Shaping a nanobody against the toxin CcdB

A loop phenylalanine, met by three hydrophobic nanobody side chains, marked this site on the toxin CcdB from Rhizomicrobium. All structures and effects were computed, by predicting and comparing interfaces, and none was measured.

The target sequence was: MKQFDVFTNPDPASAKSHPYLVVLQSDVLDRLNTRIVAPLIPPTSLPFFERLMPVVSVEGASYVIDPTNMGAVHVRMLKNPVASLSGYRERILAAIDLVIVGI

The starting nanobody, the first baseline, was: QVQLQESGGGLVQAGSSLRLACAATGSTFGIRYMGWYRQAPGKQRGMVAIILRNGRTLYADSVKGRFTISRDNAKNTVYLQMNSLKPEDTATYYCHAHSRLPGGSSFPTADYWGQGTQVTVSS

A model of the two together, with the target as the first chain:
């Protein structure tokens, strides 16, 4: 698996609310048993700030990445990627910077 | 579960200032950001401003330079200082919180809303 690979959310309790996870962790750390991921959630009827929640396309539909909700999952939960968001790298990294780098 | 209580709305003349407050209670540790939305009659609910846990802020273009969002972490309270108010700012203002819910390997979130506070700006 590689940075920006997209996986189906393996947890059926939350898969309706965020059907995918995207790997944010650098490939330099590929020997670790965990990956930092963020959820992809369906676009809401409510407006959002695109600088914070980048709009991406996965399997023909639009989603937003929620980097405010990053977390670690074990690599065994991440089976066969369904997409890659490497084309959105700059927007994703800008959103991560907004969340991680404080004032 | 998070409960949000707004205060500080009212009727003011154009050019005046108001300060809204939103107190968050309940399971507030999971809150990732808070902010304000507004809705005028016959309009869609629009975002106004948000403040992230790290103190970074984002504003709608229509309010930049006039409105300031801030937070008192000790009180779990977010403020919206509204200066140079215009009749176009007339709306119901809703406090919003985006929260991560506890869960194992999942990342469930919830969006919480206050009941709203009316701001009316007369010319």
């Amino acid at each position: 698996m590689k940075q920006f690979d997209v996986f189906t959310n393996p947890d059926p309790a939350s898969a309706k609310s965020h059907p995918y996870l995207v790997v944010l962790q650098s490939d330099v750390l590929d020997r670790l048993n965990t990956r930092i991921v963020a959820p992809l959630i369906p676009p809401t009827s409510l407006p959002f700030f695109e600088r914070l929640m980048p709009v991406v396309s996965v399997e023909g539909a639009s989603y937003v990445i929620d980097p405010t909700n990053m977390g670690a999952v074990h690599v065994r939960m991440l089976k066969n990627p369904v997409a890659s968001l490497s084309g959105y790298r700059e927007r994703i990294l800008a959103a991560i910077d907004l969340v991680i780098v404080g004032i | 579960q998070v409960q949000l209580q707004e205060s500080g709305g009212g009727l003011v003349q154009a050019g005046s200032s108001l300060r809204l407050a939103c107190a968050a209670t309940g399971s507030t540790f999971g809150i990732r950001y808070m902010g304000w939305y507004r809705q005028a009659p016959g309009k869609q609910r629009g975002m106004v401003a948000i403040i992230l846990r790290n103190g970074r802020t984002l504003y709608a273009d229509s309010v930049k330079g006039r409105f300031t969002i801030s937070r008192d972490n000790a009180k779990n309270t977010v403020y919206l200082q509204m200066n140079s108010l215009k009749p176009e700012d007339t709306a119901t203002y809703y406090c919003h919180a985006h929260s991560r819910l506890p869960g194992g390997s999942s990342f469930p979130t919830a969006d919480y809303w206050g009941q709203g506070t009316q701001v009316t700006v007369s010319s």

Numbering ran sequentially along each chain, following no antibody scheme, and all mutations were in the binder.

Step 1, L58K, scored far below the baseline. In CDR2, L58 had rested against target F49 and L98. The variant could not be placed reliably, but a charged lysine plausibly suited these nonpolar neighbors poorly.

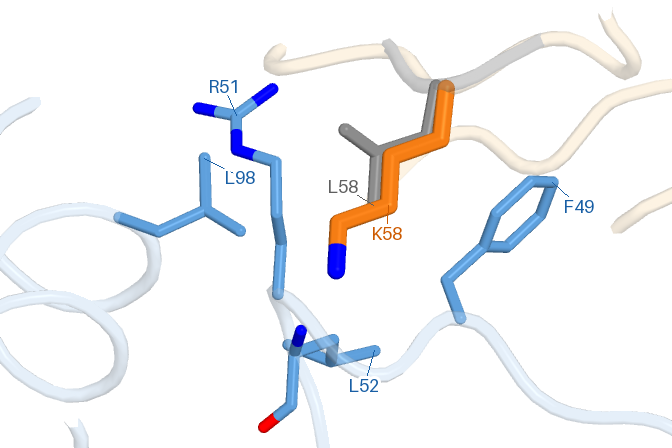
L58K is laid onto the earlier pose, with the old side chain gray, the new one orange, and target F49, R51, L52 and L98 blue. Each close-up shows one of several predicted models, with close polar atoms joined by dashes; only those that persist from model to model count as bonds in the text.

Step 2 paired I50L with R56I and was computed to be strongly unfavorable. In CDR2, I50 had touched target F49, while R56 had lain against target L98, G102 and I103 and hydrogen-bonded to the V101 backbone. No dependable complex emerged, and neither mutation could be blamed separately.

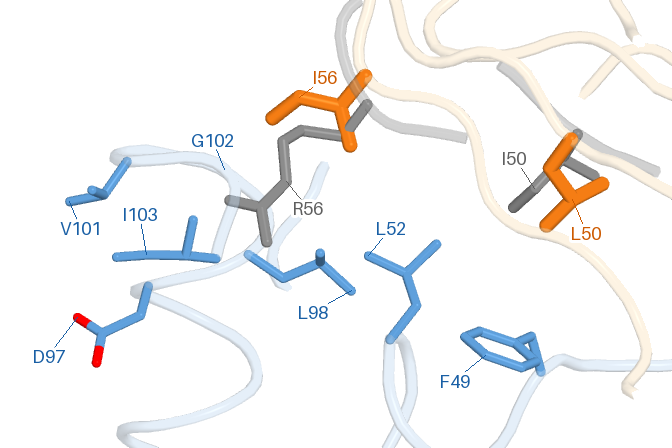
I50L and R56I are shown with target F49, L98 and V101 to I103.

In step 3, L58F was expected to reduce affinity sharply. Phenylalanine kept the position beside target F49 and L98 hydrophobic, yet the binding mode became uncertain, suggesting that shape mattered too.

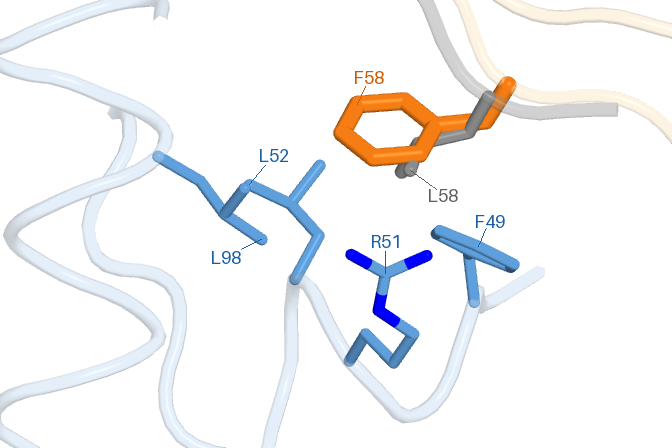
L58F is shown with target F49, R51, L52 and L98.

R56A and L58T, in step 4, together scored far below the baseline. The model found no convincing arrangement, perhaps because both side chains were too short to cover target L98 and its neighbors as the originals had.

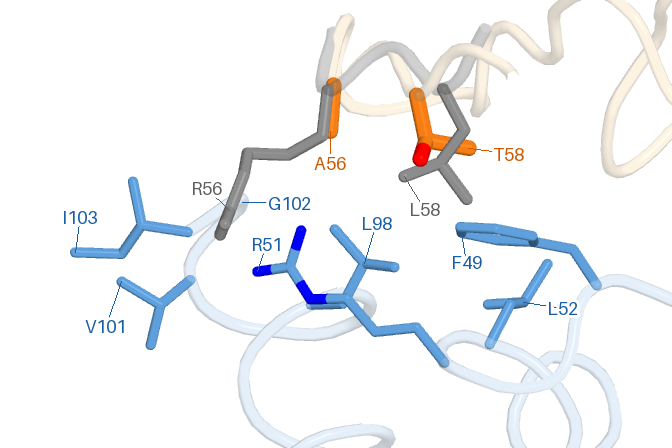
R56A and L58T appear with target F49, L98 and V101 to I103.

Step 5 combined R56L and Y59L, which were computed to be very unfavorable. Leucine 56 removed a positive charge near target R51 and still met target L98 and G102, but gave up I103 and the V101 hydrogen bond. Binder L52 also lost target L98, and binder N54 lost V101 and G102. Position 59 only grazed target F49 either way, so losing arginine seemed the likelier cause, though it was not isolated.

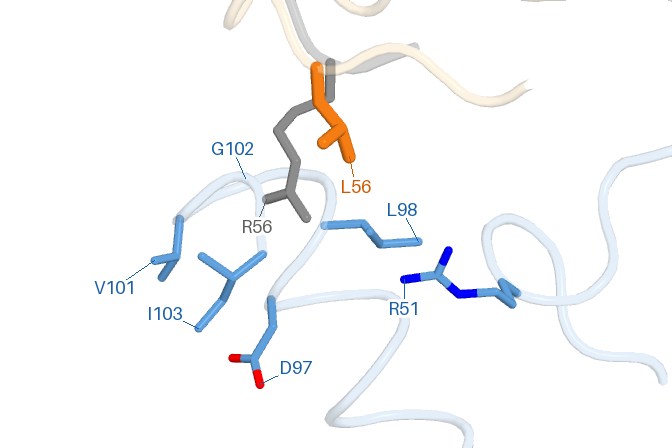
R56L appears with target R51, L98 and V101 to I103.

With L58S in step 6, the design scored far below the baseline. Its placement was unresolved, but small, polar serine presumably could not replace leucine against target F49 and L98.

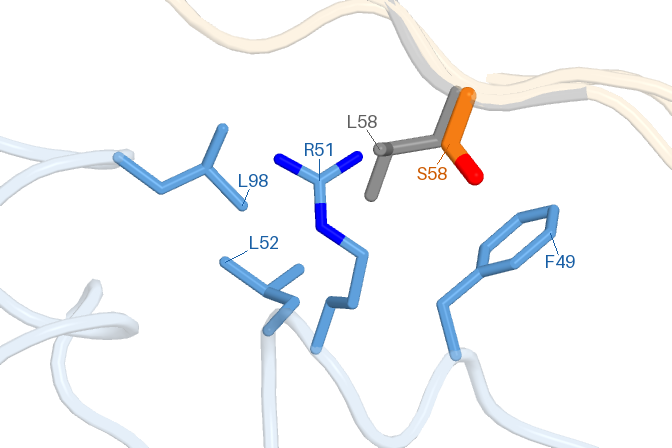
L58S is laid onto the earlier pose beside target F49, R51, L52 and L98.

Step 7, N54L with R56F, was expected to reduce affinity greatly. In CDR2, N54 had hydrogen-bonded to the backbone of target L98, V99 and V101, where a helix ended. Neither new side chain could form such bonds, which may explain why no credible complex was predicted.

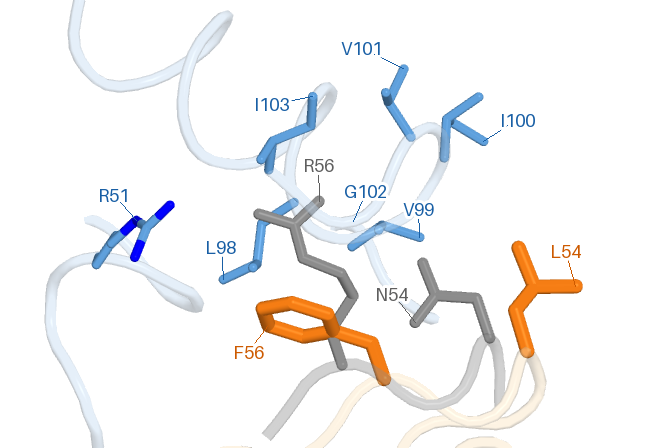
N54L and R56F are drawn with target R51 and L98 to I103.

In step 8, G55P and F107Y were computed to be highly unfavorable. Binder G55 had only brushed target I103, whereas F107 in CDR3 had nestled among target L21, V37, P39, G71 and V73. Proline might have strained CDR2, or the added hydroxyl might have fitted the nonpolar pocket poorly; no reliable structure was available to decide.

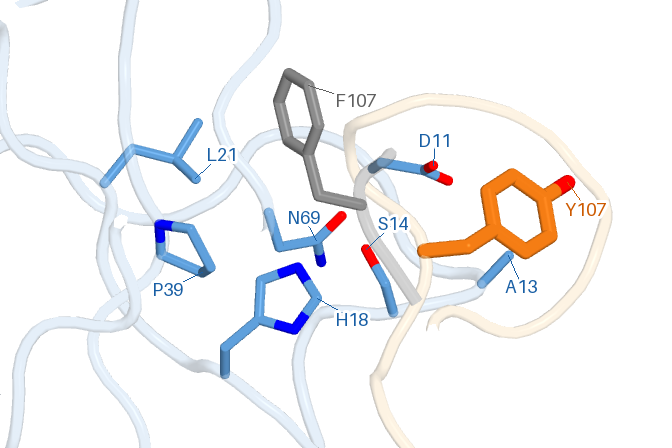
F107Y is drawn with target residues including H18, L21, P39 and N69.

R100H, in step 9, scored below the baseline. The CDR3 arginine had lain against target N69 and hydrogen-bonded to it and to the M70 backbone. The shorter histidine kept only the N69 bond, and binder framework residue M47 lost contact with target P47 and F48.

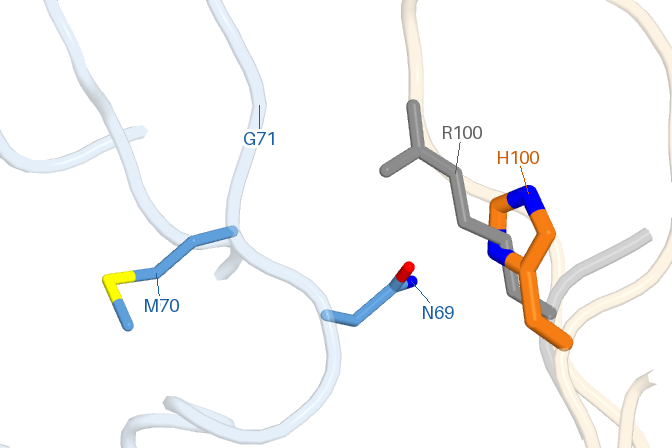
R100H is shown with target N69, M70 and G71.

Step 10, R100L, scored far below the baseline. Leucine's side chain could not supply even the hydrogen bond to target N69 that histidine had kept, a possible reason why the nanobody's position became uncertain.

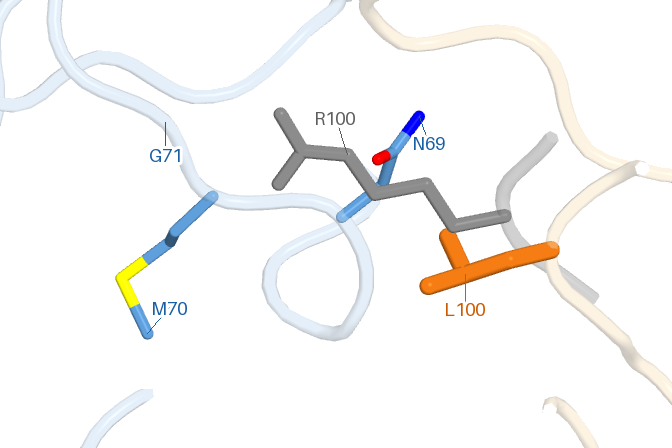
R100L is shown with target N69, M70 and G71.

In step 11, P108A was expected to enhance affinity, and it entered the baseline. Both residues at this CDR3 position merely skimmed target H18 and N69. Neighboring F107, however, gained packing against target H18, although binder R100 lost its bond to target M70 and binder S106 its packing on target D11. Removing proline's constraint may have let the loop settle differently.

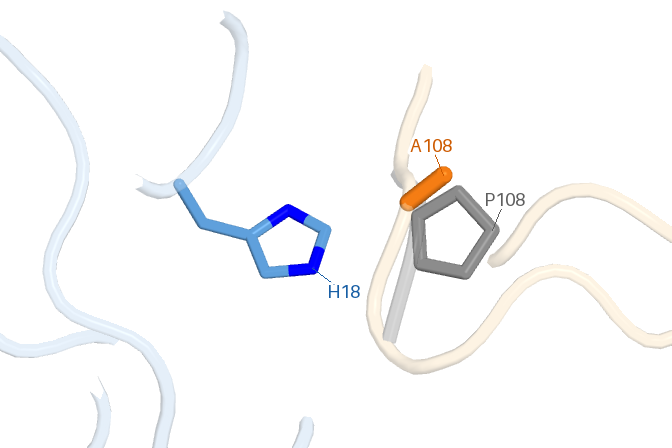
P108A appears beside target H18.

Step 12 revisited L58F, now alongside A108, and scored below the new baseline. The ring reached target R51 as well as F49 and L98, and binder H98 gained packing against target D66. These added contacts did not explain the decline, but leucine was preferred in both backgrounds.

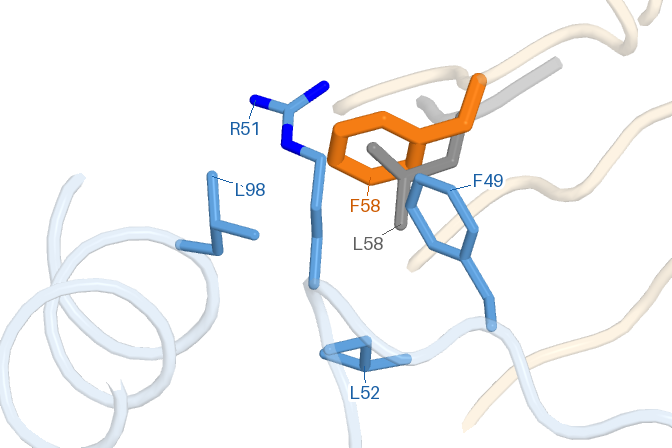
L58F appears with target F49, R51, L52 and L98.

G55S and S106N, in step 13, scored about level with the baseline and were not kept. Position 55 still grazed target I103, while position 106 traded faint contact with target S14 and H18 for faint contact with N69.

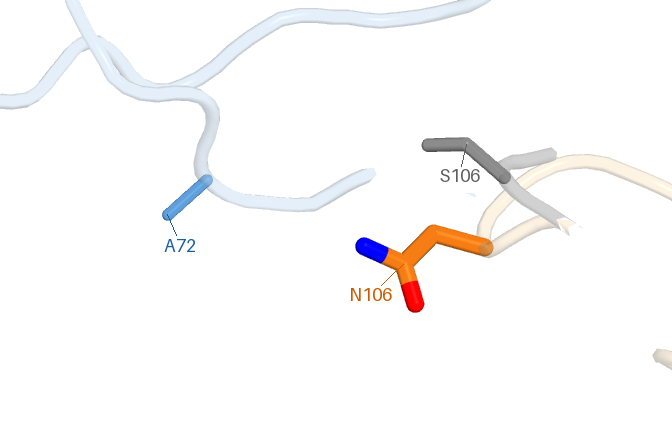
S106N is drawn with target A72.

Step 14, T109I, was computed to be roughly neutral and was set aside. In CDR3, isoleucine kept threonine's packing against target N69 and added H18, without evident benefit.

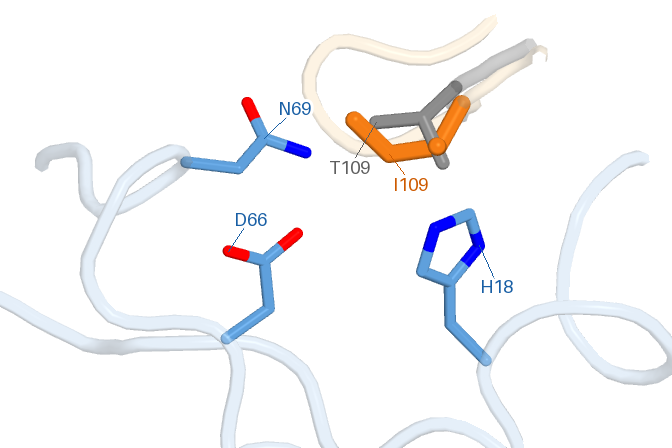
T109I is drawn with target H18, D66 and N69.

Step 15 joined Y33P to L52T and was expected to reduce affinity severely. Y33 in CDR1 had covered target L52, M53 and T68, and the binder's own L52, in CDR2, had met target L52 and L98. The smaller replacements probably stripped away hydrophobic packing, though the variant had no trustworthy pose.

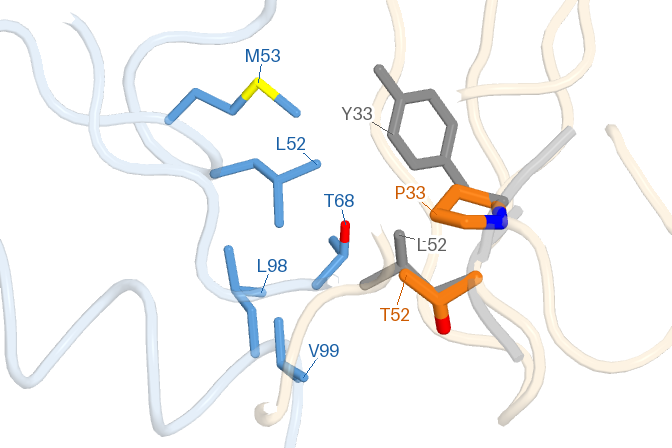
Y33P and L52T are laid onto the earlier pose beside target L52, M53, T68, L98 and V99.

In step 16, N54S left predicted affinity about unchanged, so asparagine stayed. Serine kept the hydrogen bond to the target L98 backbone and lost those to V99 and V101, while its own backbone bonded to that of target I103. A small polar residue apparently sufficed.

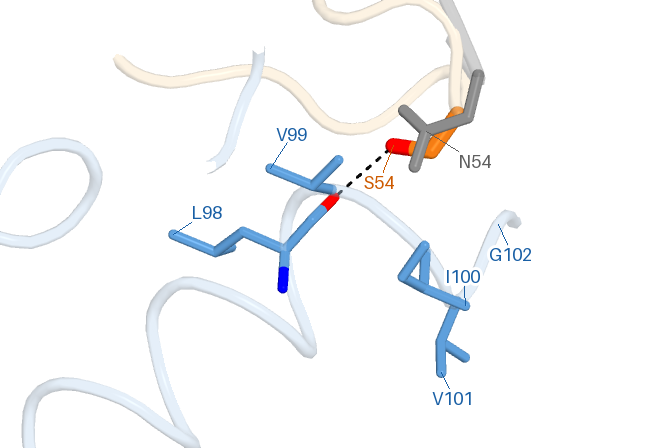
N54S is shown with target L98 to G102.

H98Y and S106Q, in step 17, scored above the baseline, and both CDR3 mutations were carried forward. Tyrosine preserved histidine's contact with target M53 and hydrogen bond to D66, and its larger ring also pressed against D66. Glutamine reached the target A72 backbone with a hydrogen bond that the shorter serine and asparagine had not made. Binder Y37 gained contact with target L46, while binder T109 lost its packing on target N69. Either mutation, or both, could have supplied the benefit.

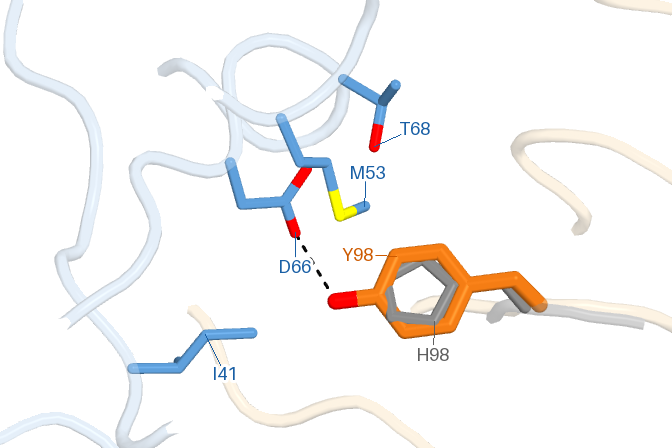
H98Y is shown with target I41, M53, D66 and T68.

Step 18, F29S, scored about the same as the baseline and was not adopted. Neither side chain at this CDR1 position made lasting contact with the target.

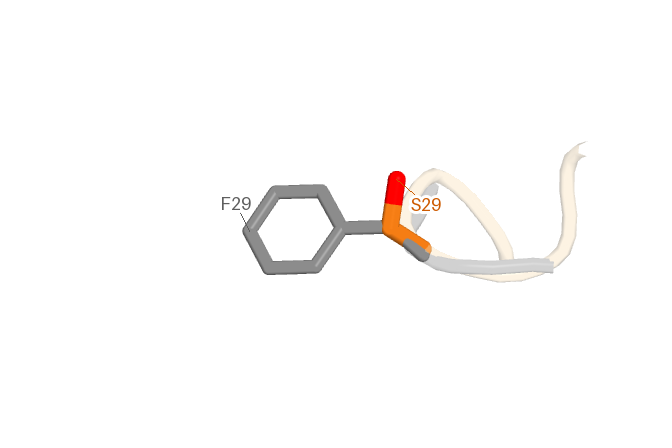
F29S is shown with no target residue near enough to draw.

The best design carried P108A, H98Y and S106Q, scored far above the start, and had a confidently predicted interface. Its sequence was: QVQLQESGGGLVQAGSSLRLACAATGSTFGIRYMGWYRQAPGKQRGMVAIILRNGRTLYADSVKGRFTISRDNAKNTVYLQMNSLKPEDTATYYCHAYSRLPGGSQFATADYWGQGTQVTVSS

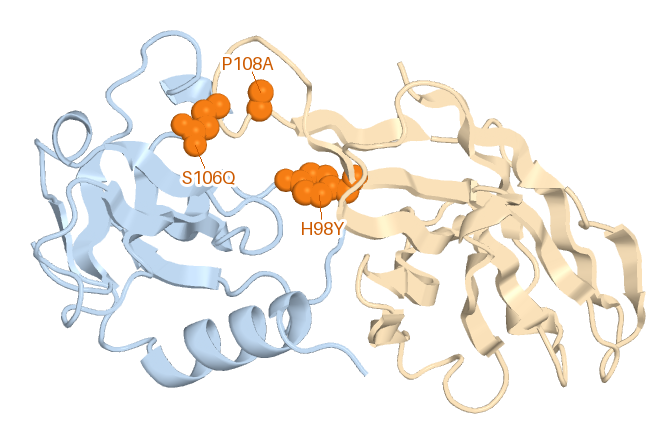
The final complex is shown with the target pale blue, the binder pale orange, and side chains that differ from the start as orange spheres.

Overall, the predictions favored hydrophobic cover for target F49, L52, M53 and L98, supplied by binder Y33, M47, I50, L52 and L58, with framework Y37 and W113 against target L46. At binder position 58, leucine outperformed charged, small polar and aromatic replacements. Along the target's C-terminal backbone, they favored asparagine or serine at binder position 54 and retention of R56, although that arginine was never mutated alone.

In CDR3, the favored pattern was phenylalanine at 107 in the nonpolar pocket, alanine over proline at 108, arginine at 100, and tyrosine at 98 together with glutamine at 106. The predictions argued against shrinking the central hydrophobic side chains, exchanging hydrogen-bonding ones for nonpolar ones, or assuming that an added contact meant a better design.